A binder at this site faces a mixed surface, where acidic and basic side chains lie among a few nonpolar ones. It has to cover the nonpolar groups without stranding charges that would rather stay in water. The target is an HTH gntR-type domain-containing protein, and the binder is a nanobody, numbered sequentially along its chain.

Target: MKLEERSIAFHLDPPSGIPTYLQLVQQVKHAVRYEMLRPGDRLPTAREVVEDLAINPNTVLKAYRELEHEGFVHSRPGAGTFVSDGAPAPLARSVHAPLRRTLDRWLVHAHAARLDRESVIALFTLALHDAYGSEETHGRRS

Starting nanobody: QVQLVESGGGLVQPGRSLRLSCAASGYTIRGKLTAWYRQAPGKQRELVASIISADATYYADSVKGRFTISRDNGKNTVYLQMNSLKPEDTAVYYCNVGGNDYWGQGTQVTVSS

Computed backbone of the complex, before any changes:
Amino acid sequence: MKLEERSIAFHLDPPSGIPTYLQLVQQVKHAVRYEMLRPGDRLPTAREVVEDLAINPNTVLKAYRELEHEGFVHSRPGAGTFVSDGAPAPLARSVHAPLRRTLDRWLVHAHAARLDRESVIALFTLALHDAYGSEETHGRRS
Amino acid sequence: QVQLVESGGGLVQPGRSLRLSCAASGYTIRGKLTAWYRQAPGKQRELVASIISADATYYADSVKGRFTISRDNGKNTVYLQMNSLKPEDTAVYYCNVGGNDYWGQGTQVTVSS
């Protein structure tokens, strides 16, 4: 795979309604936050992203400019775009690693229970909404 | 583009062991849900084992304690170690990635006297 030399492979969710460039921005920010990308790591070139996702290269460039503006990456002419040494600090590994392990265990059981991707998203979203929502949310006020 | 090639099947006597391999190309299996299924003649395909990480695995009750799923990220390969094989383990074994998106062609395991 052309992106095997890099630490991130982008994915799009067109039904989400989130603009494509913002999806790319968010994925890089999350990758930094959870230590999937570290300072000095190289992002895919716009050409590589276009080859993988079949999107307008200007969309990729817009995303990378936004990331540079926010301090996550910097461009080196002729060499590419890299995660900045001054990028916002990630969550501590002691925080995010145990949470991820719990989530992965949940996912293998959801799969064994024959939930498809849409059902996994729905169940997680409902649980999140209930846990982080107020008792008087729209879904509970019938 | 995505290819999954299972190997390691064969004919063995009850009580023996086999190790199945599923080599992936065009798909990176590190951190992904990867599974082994099996299908005996006239039966529905059933989940045998799945893995996301060493700490996140699942086994069907019929194989717990006998089968072990593992992964070598460097070789982009998932394994199924099958010990203490029984005649009821006879089936075609399939590798699957991407939550049913991609399947291998299968490898036959036959456990017979």

All structures and outcomes here are computed predictions, and none has been tested at the bench.

At the start, the binder's CDR2 lies along a target helix. Ile52 rests on the target's Asp104, Leu107 and Val108, Ala56 on Asp104 and Arg105, and Tyr58 on Val108 and Ala112. The binder's Asp55 forms a salt bridge with target Arg101 and a backbone hydrogen bond with Arg105. Its CDR1 Leu33 and framework Tyr37 and Leu47 gather around target His111. Each round is compared with the parent sequence, the best design so far.

## Round 1

T28Y/I51K/I52Y/D55S is expected to hurt badly. No reliable binding geometry emerges, so the new contacts are unknown. Binder Thr28 and Ile51 only graze the target in the parent sequence, whereas Ile52 and Asp55 contact the helix directly, but the four substitutions cannot be judged separately.

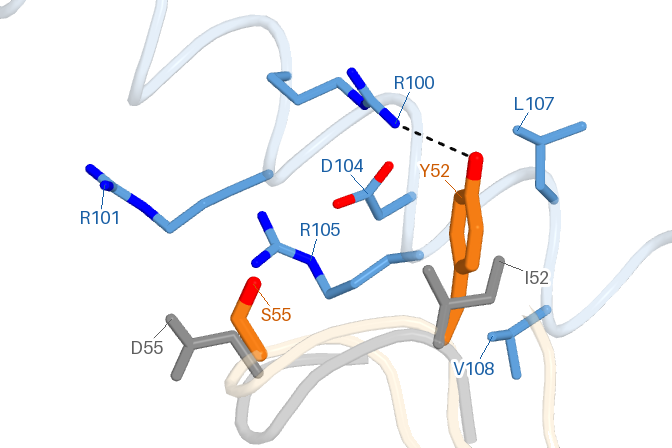
I52Y and D55S near target Arg101, Asp104, Leu107 and Val108, with old side chains gray, new ones orange and target residues blue. Each close-up shows one of several predicted models, with close polar atoms joined by dashes; only those that persist from model to model count as bonds in the text.

## Round 2

S53A should make little difference. Serine and alanine both just brush target Asp104, suggesting that the hydroxyl contributes little. Binder Asp55 gains a salt bridge with target Arg105, without evident benefit.

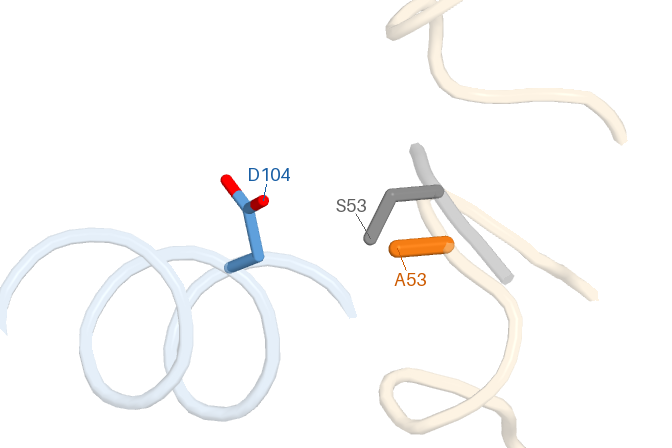
S53A beside target Asp104.

## Round 3

I52S alone is expected to hurt severely, and the binder can no longer be placed with confidence. Isoleucine covers target Leu107, Val108 and part of Asp104. A small, polar serine probably leaves that patch unfilled.

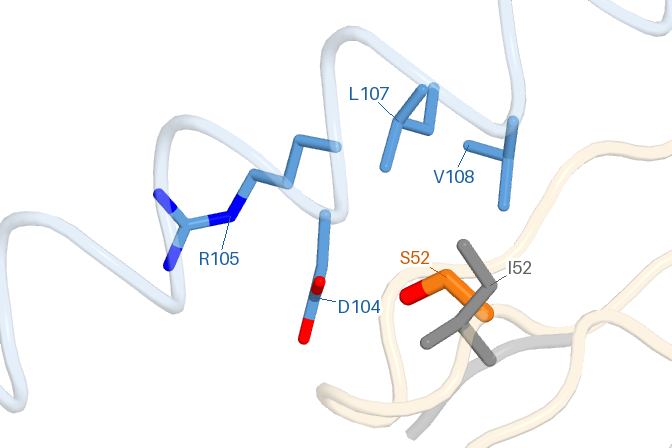
I52S, overlaid on the earlier design's pose, with target Asp104, Leu107 and Val108.

## Round 4

T28S/R30S/T34S/A54E comes out about even. Binder position 28 loses its faint touch on target Glu4, and the other three make no lasting contact before or after, which likely explains the tolerance.

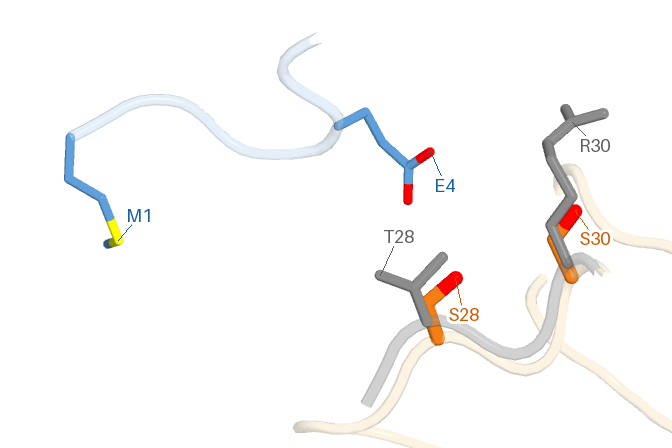
T28S and R30S near target Met1 and Glu4.

## Round 5

No real change is expected from G31E. Neither glycine nor glutamate at this CDR1 position engages the target consistently, so the added charge has no steady partner there.

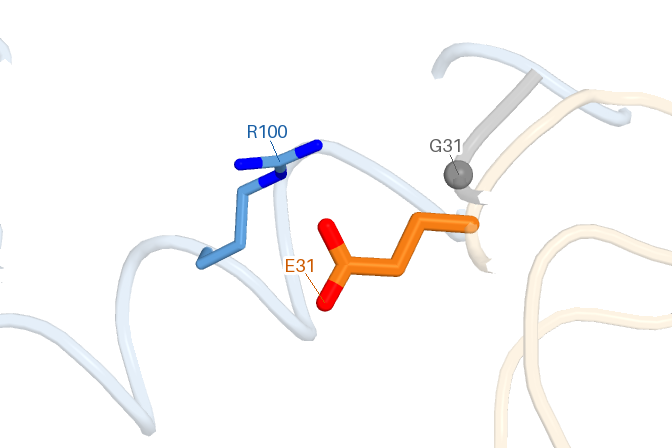
G31E with target Arg100.

## Round 6

S50T/D55N/A56S/T57Q is expected to hurt. Binder Thr50 gains packing on target Val108 and a hydrogen bond to His111, while Ser56 and Gln57 keep their predecessors' contacts. Neutral Asn55 gives up the Arg101 salt bridge and the Arg105 hydrogen bond. That loss may contribute, though no single substitution is isolated.

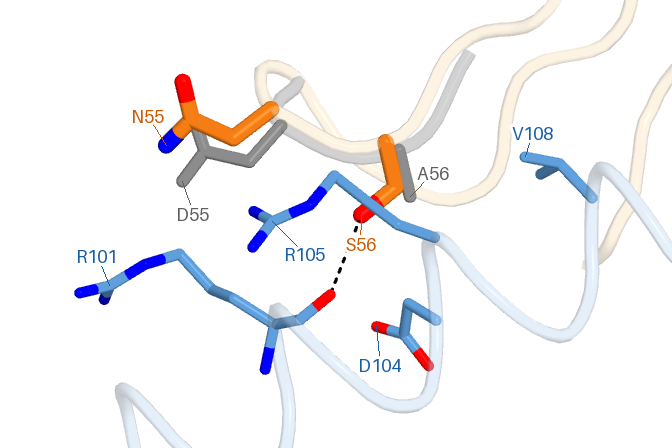
A56S and D55N beside target Arg101, Asp104 and Arg105.

## Round 7

L33F/I51V/A56G/Y58E should hurt considerably, and it yields no dependable pose. It enlarges the binder residue against target His111, removes the methyl against Asp104 and Arg105, and replaces the ring over Val108 and Ala112 with a charge. Any of these could disturb the fit.

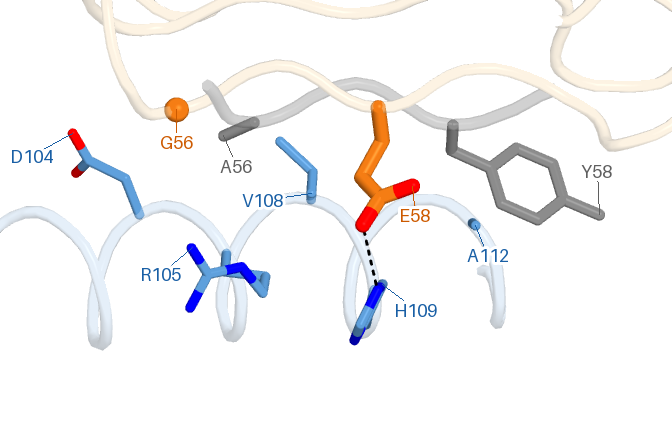
Y58E and A56G with target Asp104, Arg105, Val108 and Ala112.

## Round 8

I52K/D55L/A56F/Y58F is also expected to hurt a great deal. With no trustworthy complex, only the old contacts offer clues. Lysine would bring charge to the target's Leu107/Val108 patch, and phenylalanine might crowd the space that binder Ala56 occupies.

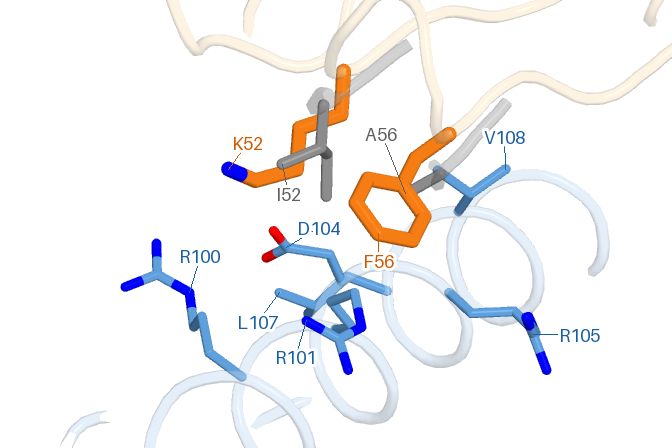
I52K and A56F near target Asp104, Arg105, Leu107 and Val108.

## Round 9

On its own, I52Y is expected to hurt. The tyrosine reaches target Arg100 with a hydrogen bond and still lies on Asp104 and Leu107, but loses Val108, which binder Leu33 now contacts. A long, flat ring seems to suit this spot less well than a branched aliphatic side chain.

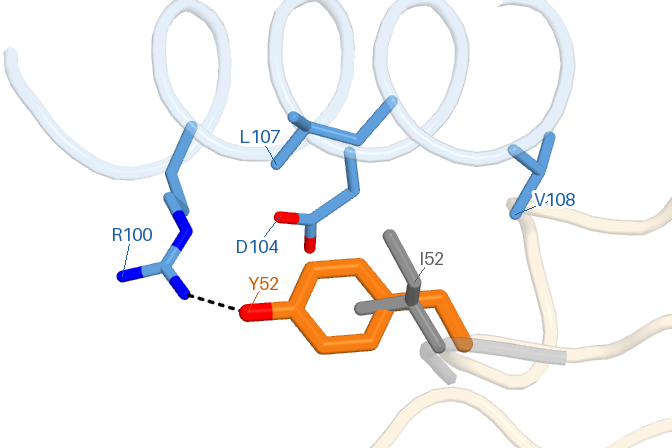
I52Y among target Arg100, Asp104, Leu107 and Val108.

## Round 10

I29Y/G31P/S53H/D55S is expected to help, and becomes the parent sequence. Where Ile29 had no stable contact, binder Tyr29 lies against Ile8 and Ala9 in the target's N-terminal loop. Its unchanged neighbours join in, Thr28 resting on target Arg6 and Arg30 forming a salt bridge with Glu5.

Binder Pro31 makes no steady contact, His53 skims target Arg100 and Asp104, and Ser55 drops the contacts of Asp55. The new CDR1 contacts plausibly outweigh that loss, although the credit belongs to the four substitutions together.

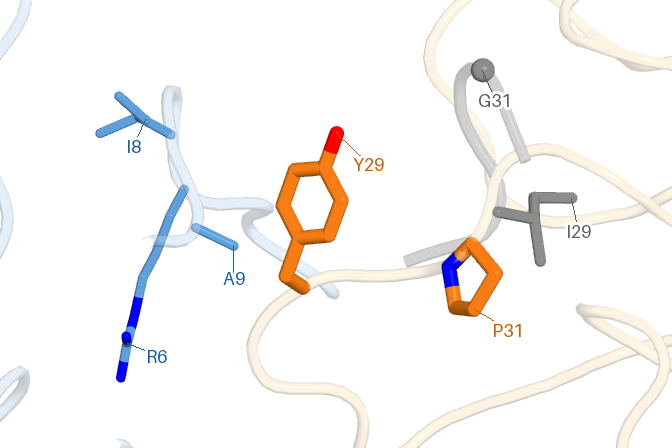
I29Y and G31P near target Arg6, Ile8 and Ala9, with the old binder overlaid on the new pose.

## Round 11

H53E is expected neither to help nor to hurt, so His53 stays. Glutamate loses the light touch on target Arg100 and still grazes Asp104. As in round 2, this position appears too loosely engaged for its chemistry to matter much.

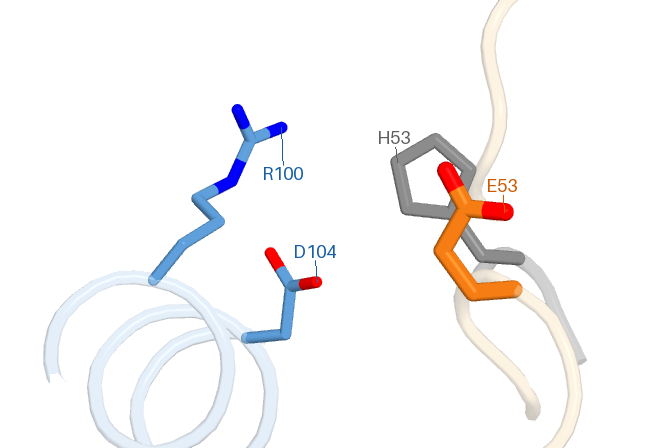
H53E near target Arg100 and Asp104.

## Round 12

In the new parent sequence, I52Y is again expected to hurt. Binder Tyr52 and His53 both hydrogen-bond to target Arg100, and this time the ring keeps Asp104, Leu107 and Val108. However, binder Tyr58 loses its hold on target Val108 and His109. Both tests suggest that tyrosine disturbs the packing around Val108 in ways that extra hydrogen bonds do not repay.

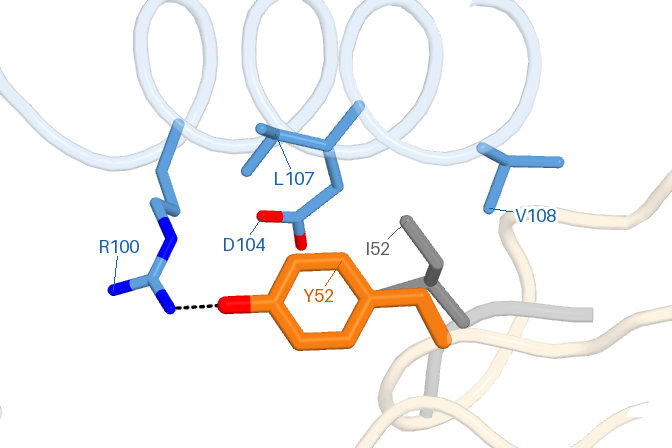
I52Y against target Arg100, Asp104, Leu107 and Val108.

## Round 13

Y29L/A35S/A56V/T57N should hurt heavily. Binder Leu29 fails to hold target Ile8 and Ala9, and the contacts of Thr28 with Arg6 and Arg30 with Glu5 vanish too. On the helix, binder Ser35 gains a hydrogen bond to His111, Val56 and Leu33 reach Val108, and Asn57 still only brushes it. Release of the target loop is the likeliest cause, consistent with neither aliphatic residue tried at position 29 holding it.

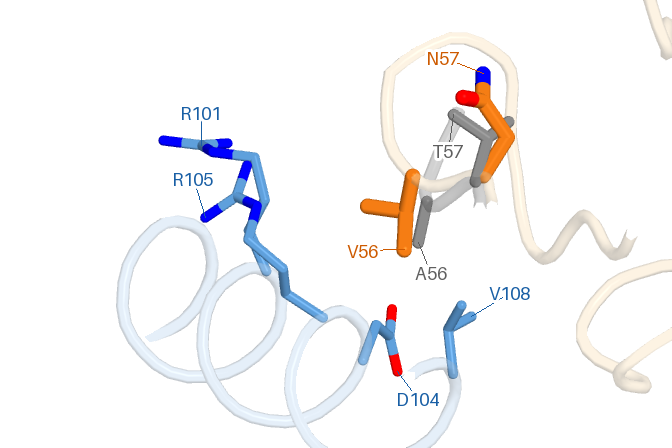
A56V and T57N beside target Asp104, Arg105 and Val108.

## Round 14

Y29F/R30S/I52K/Y58A is expected to hurt greatly, leaving no credible pose. It removes the binder's salt bridge to target Glu5, puts a charge at the Leu107/Val108 patch and takes the ring off Val108, His109 and Ala112. Whether phenylalanine alone could serve at position 29 remains open.

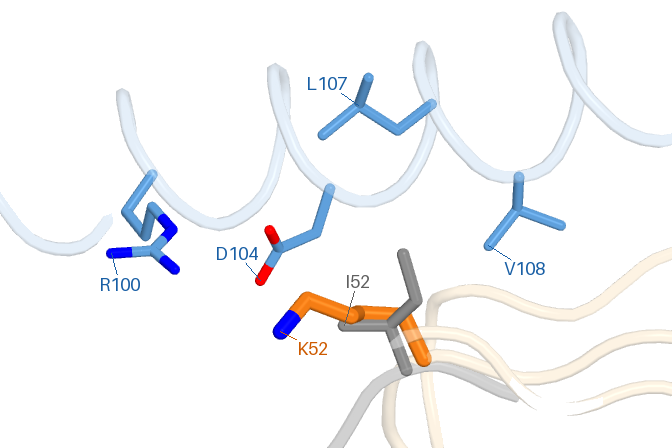
I52K with target Asp104, Leu107 and Val108.

## Round 15

The single substitution S50H is expected to hurt sharply, and the model cannot settle on a complex. Binder Ser50 only lightly touches target Val108 and His111. It may sit in a narrow gap that admits threonine, as in round 6, but not an imidazole ring.

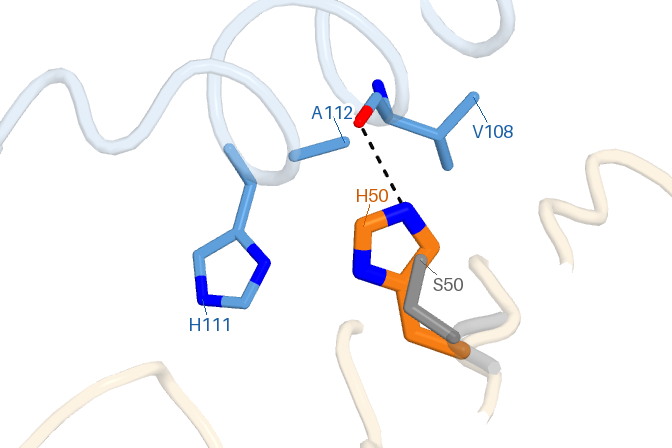
S50H near target Val108, His111 and Ala112.

## Round 16

T28R is expected to help, and is carried forward as the parent sequence. Threonine simply rests on target Arg6. Arginine keeps that contact, adds a backbone-to-backbone hydrogen bond with it, and forms salt bridges with target Glu51 and Asp52. Those two carboxylates probably more than offset the nearby positive charge of Arg6.

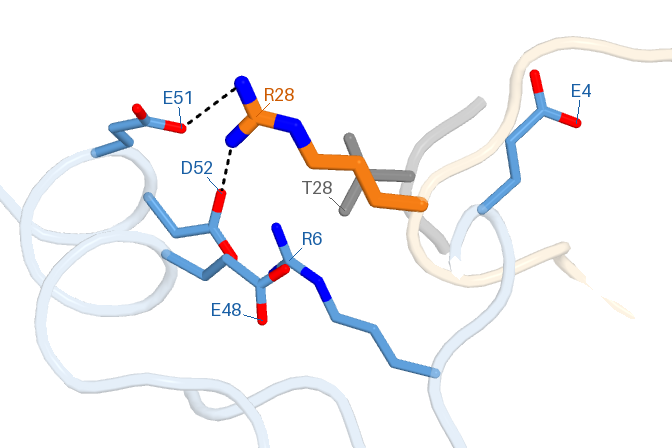
T28R with target Arg6, Glu51 and Asp52.

## Round 17

L33T should hurt markedly, as no convincing pose survives. Binder Leu33 lies against the ring of target His111, and the shorter, more polar threonine probably cannot supply the same cover.

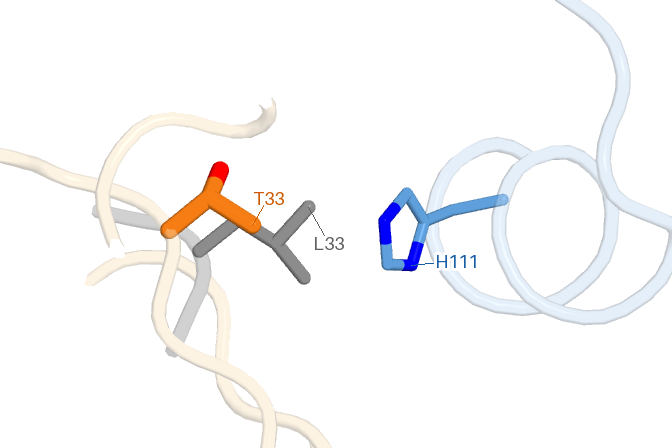
L33T beside target His111.

## What this target wants

The best design overall is that of round 16, T28R/I29Y/G31P/S53H/D55S relative to the start, and its interface is predicted with confidence.

Final nanobody: QVQLVESGGGLVQPGRSLRLSCAASGYRYRPKLTAWYRQAPGKQRELVASIIHASATYYADSVKGRFTISRDNGKNTVYLQMNSLKPEDTAVYYCNVGGNDYWGQGTQVTVSS

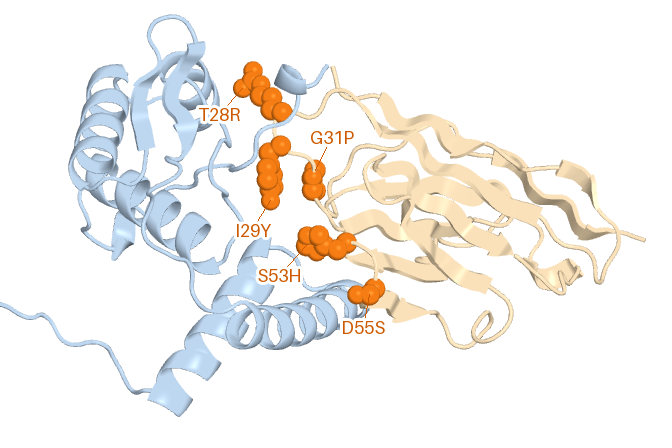
The whole final complex, with the target pale blue, the binder pale orange and side chains that differ from the start as orange spheres.

The predictions favor a binder that holds two parts of the target. On the helix, they favor branched nonpolar side chains, with Ile52 over target Leu107 and Val108, and Leu33 against His111. Binder Tyr37, Leu47, Ala56 and Tyr58 complete this face, though none is tested alone. At the N-terminal loop, they favor a long cation at binder position 28 that reaches target Glu51 and Asp52. Supported less directly are tyrosine at 29 against Ile8 and Ala9, and Arg30 paired with Glu5.

Binder position 53 tolerates varied side chains, and the Asp55 salt bridge appears dispensable once the loop is engaged. The predictions argue against serine or tyrosine at 52, threonine at 33 and a bulky ring at 50, and against trading nonpolar fit for extra hydrogen bonds.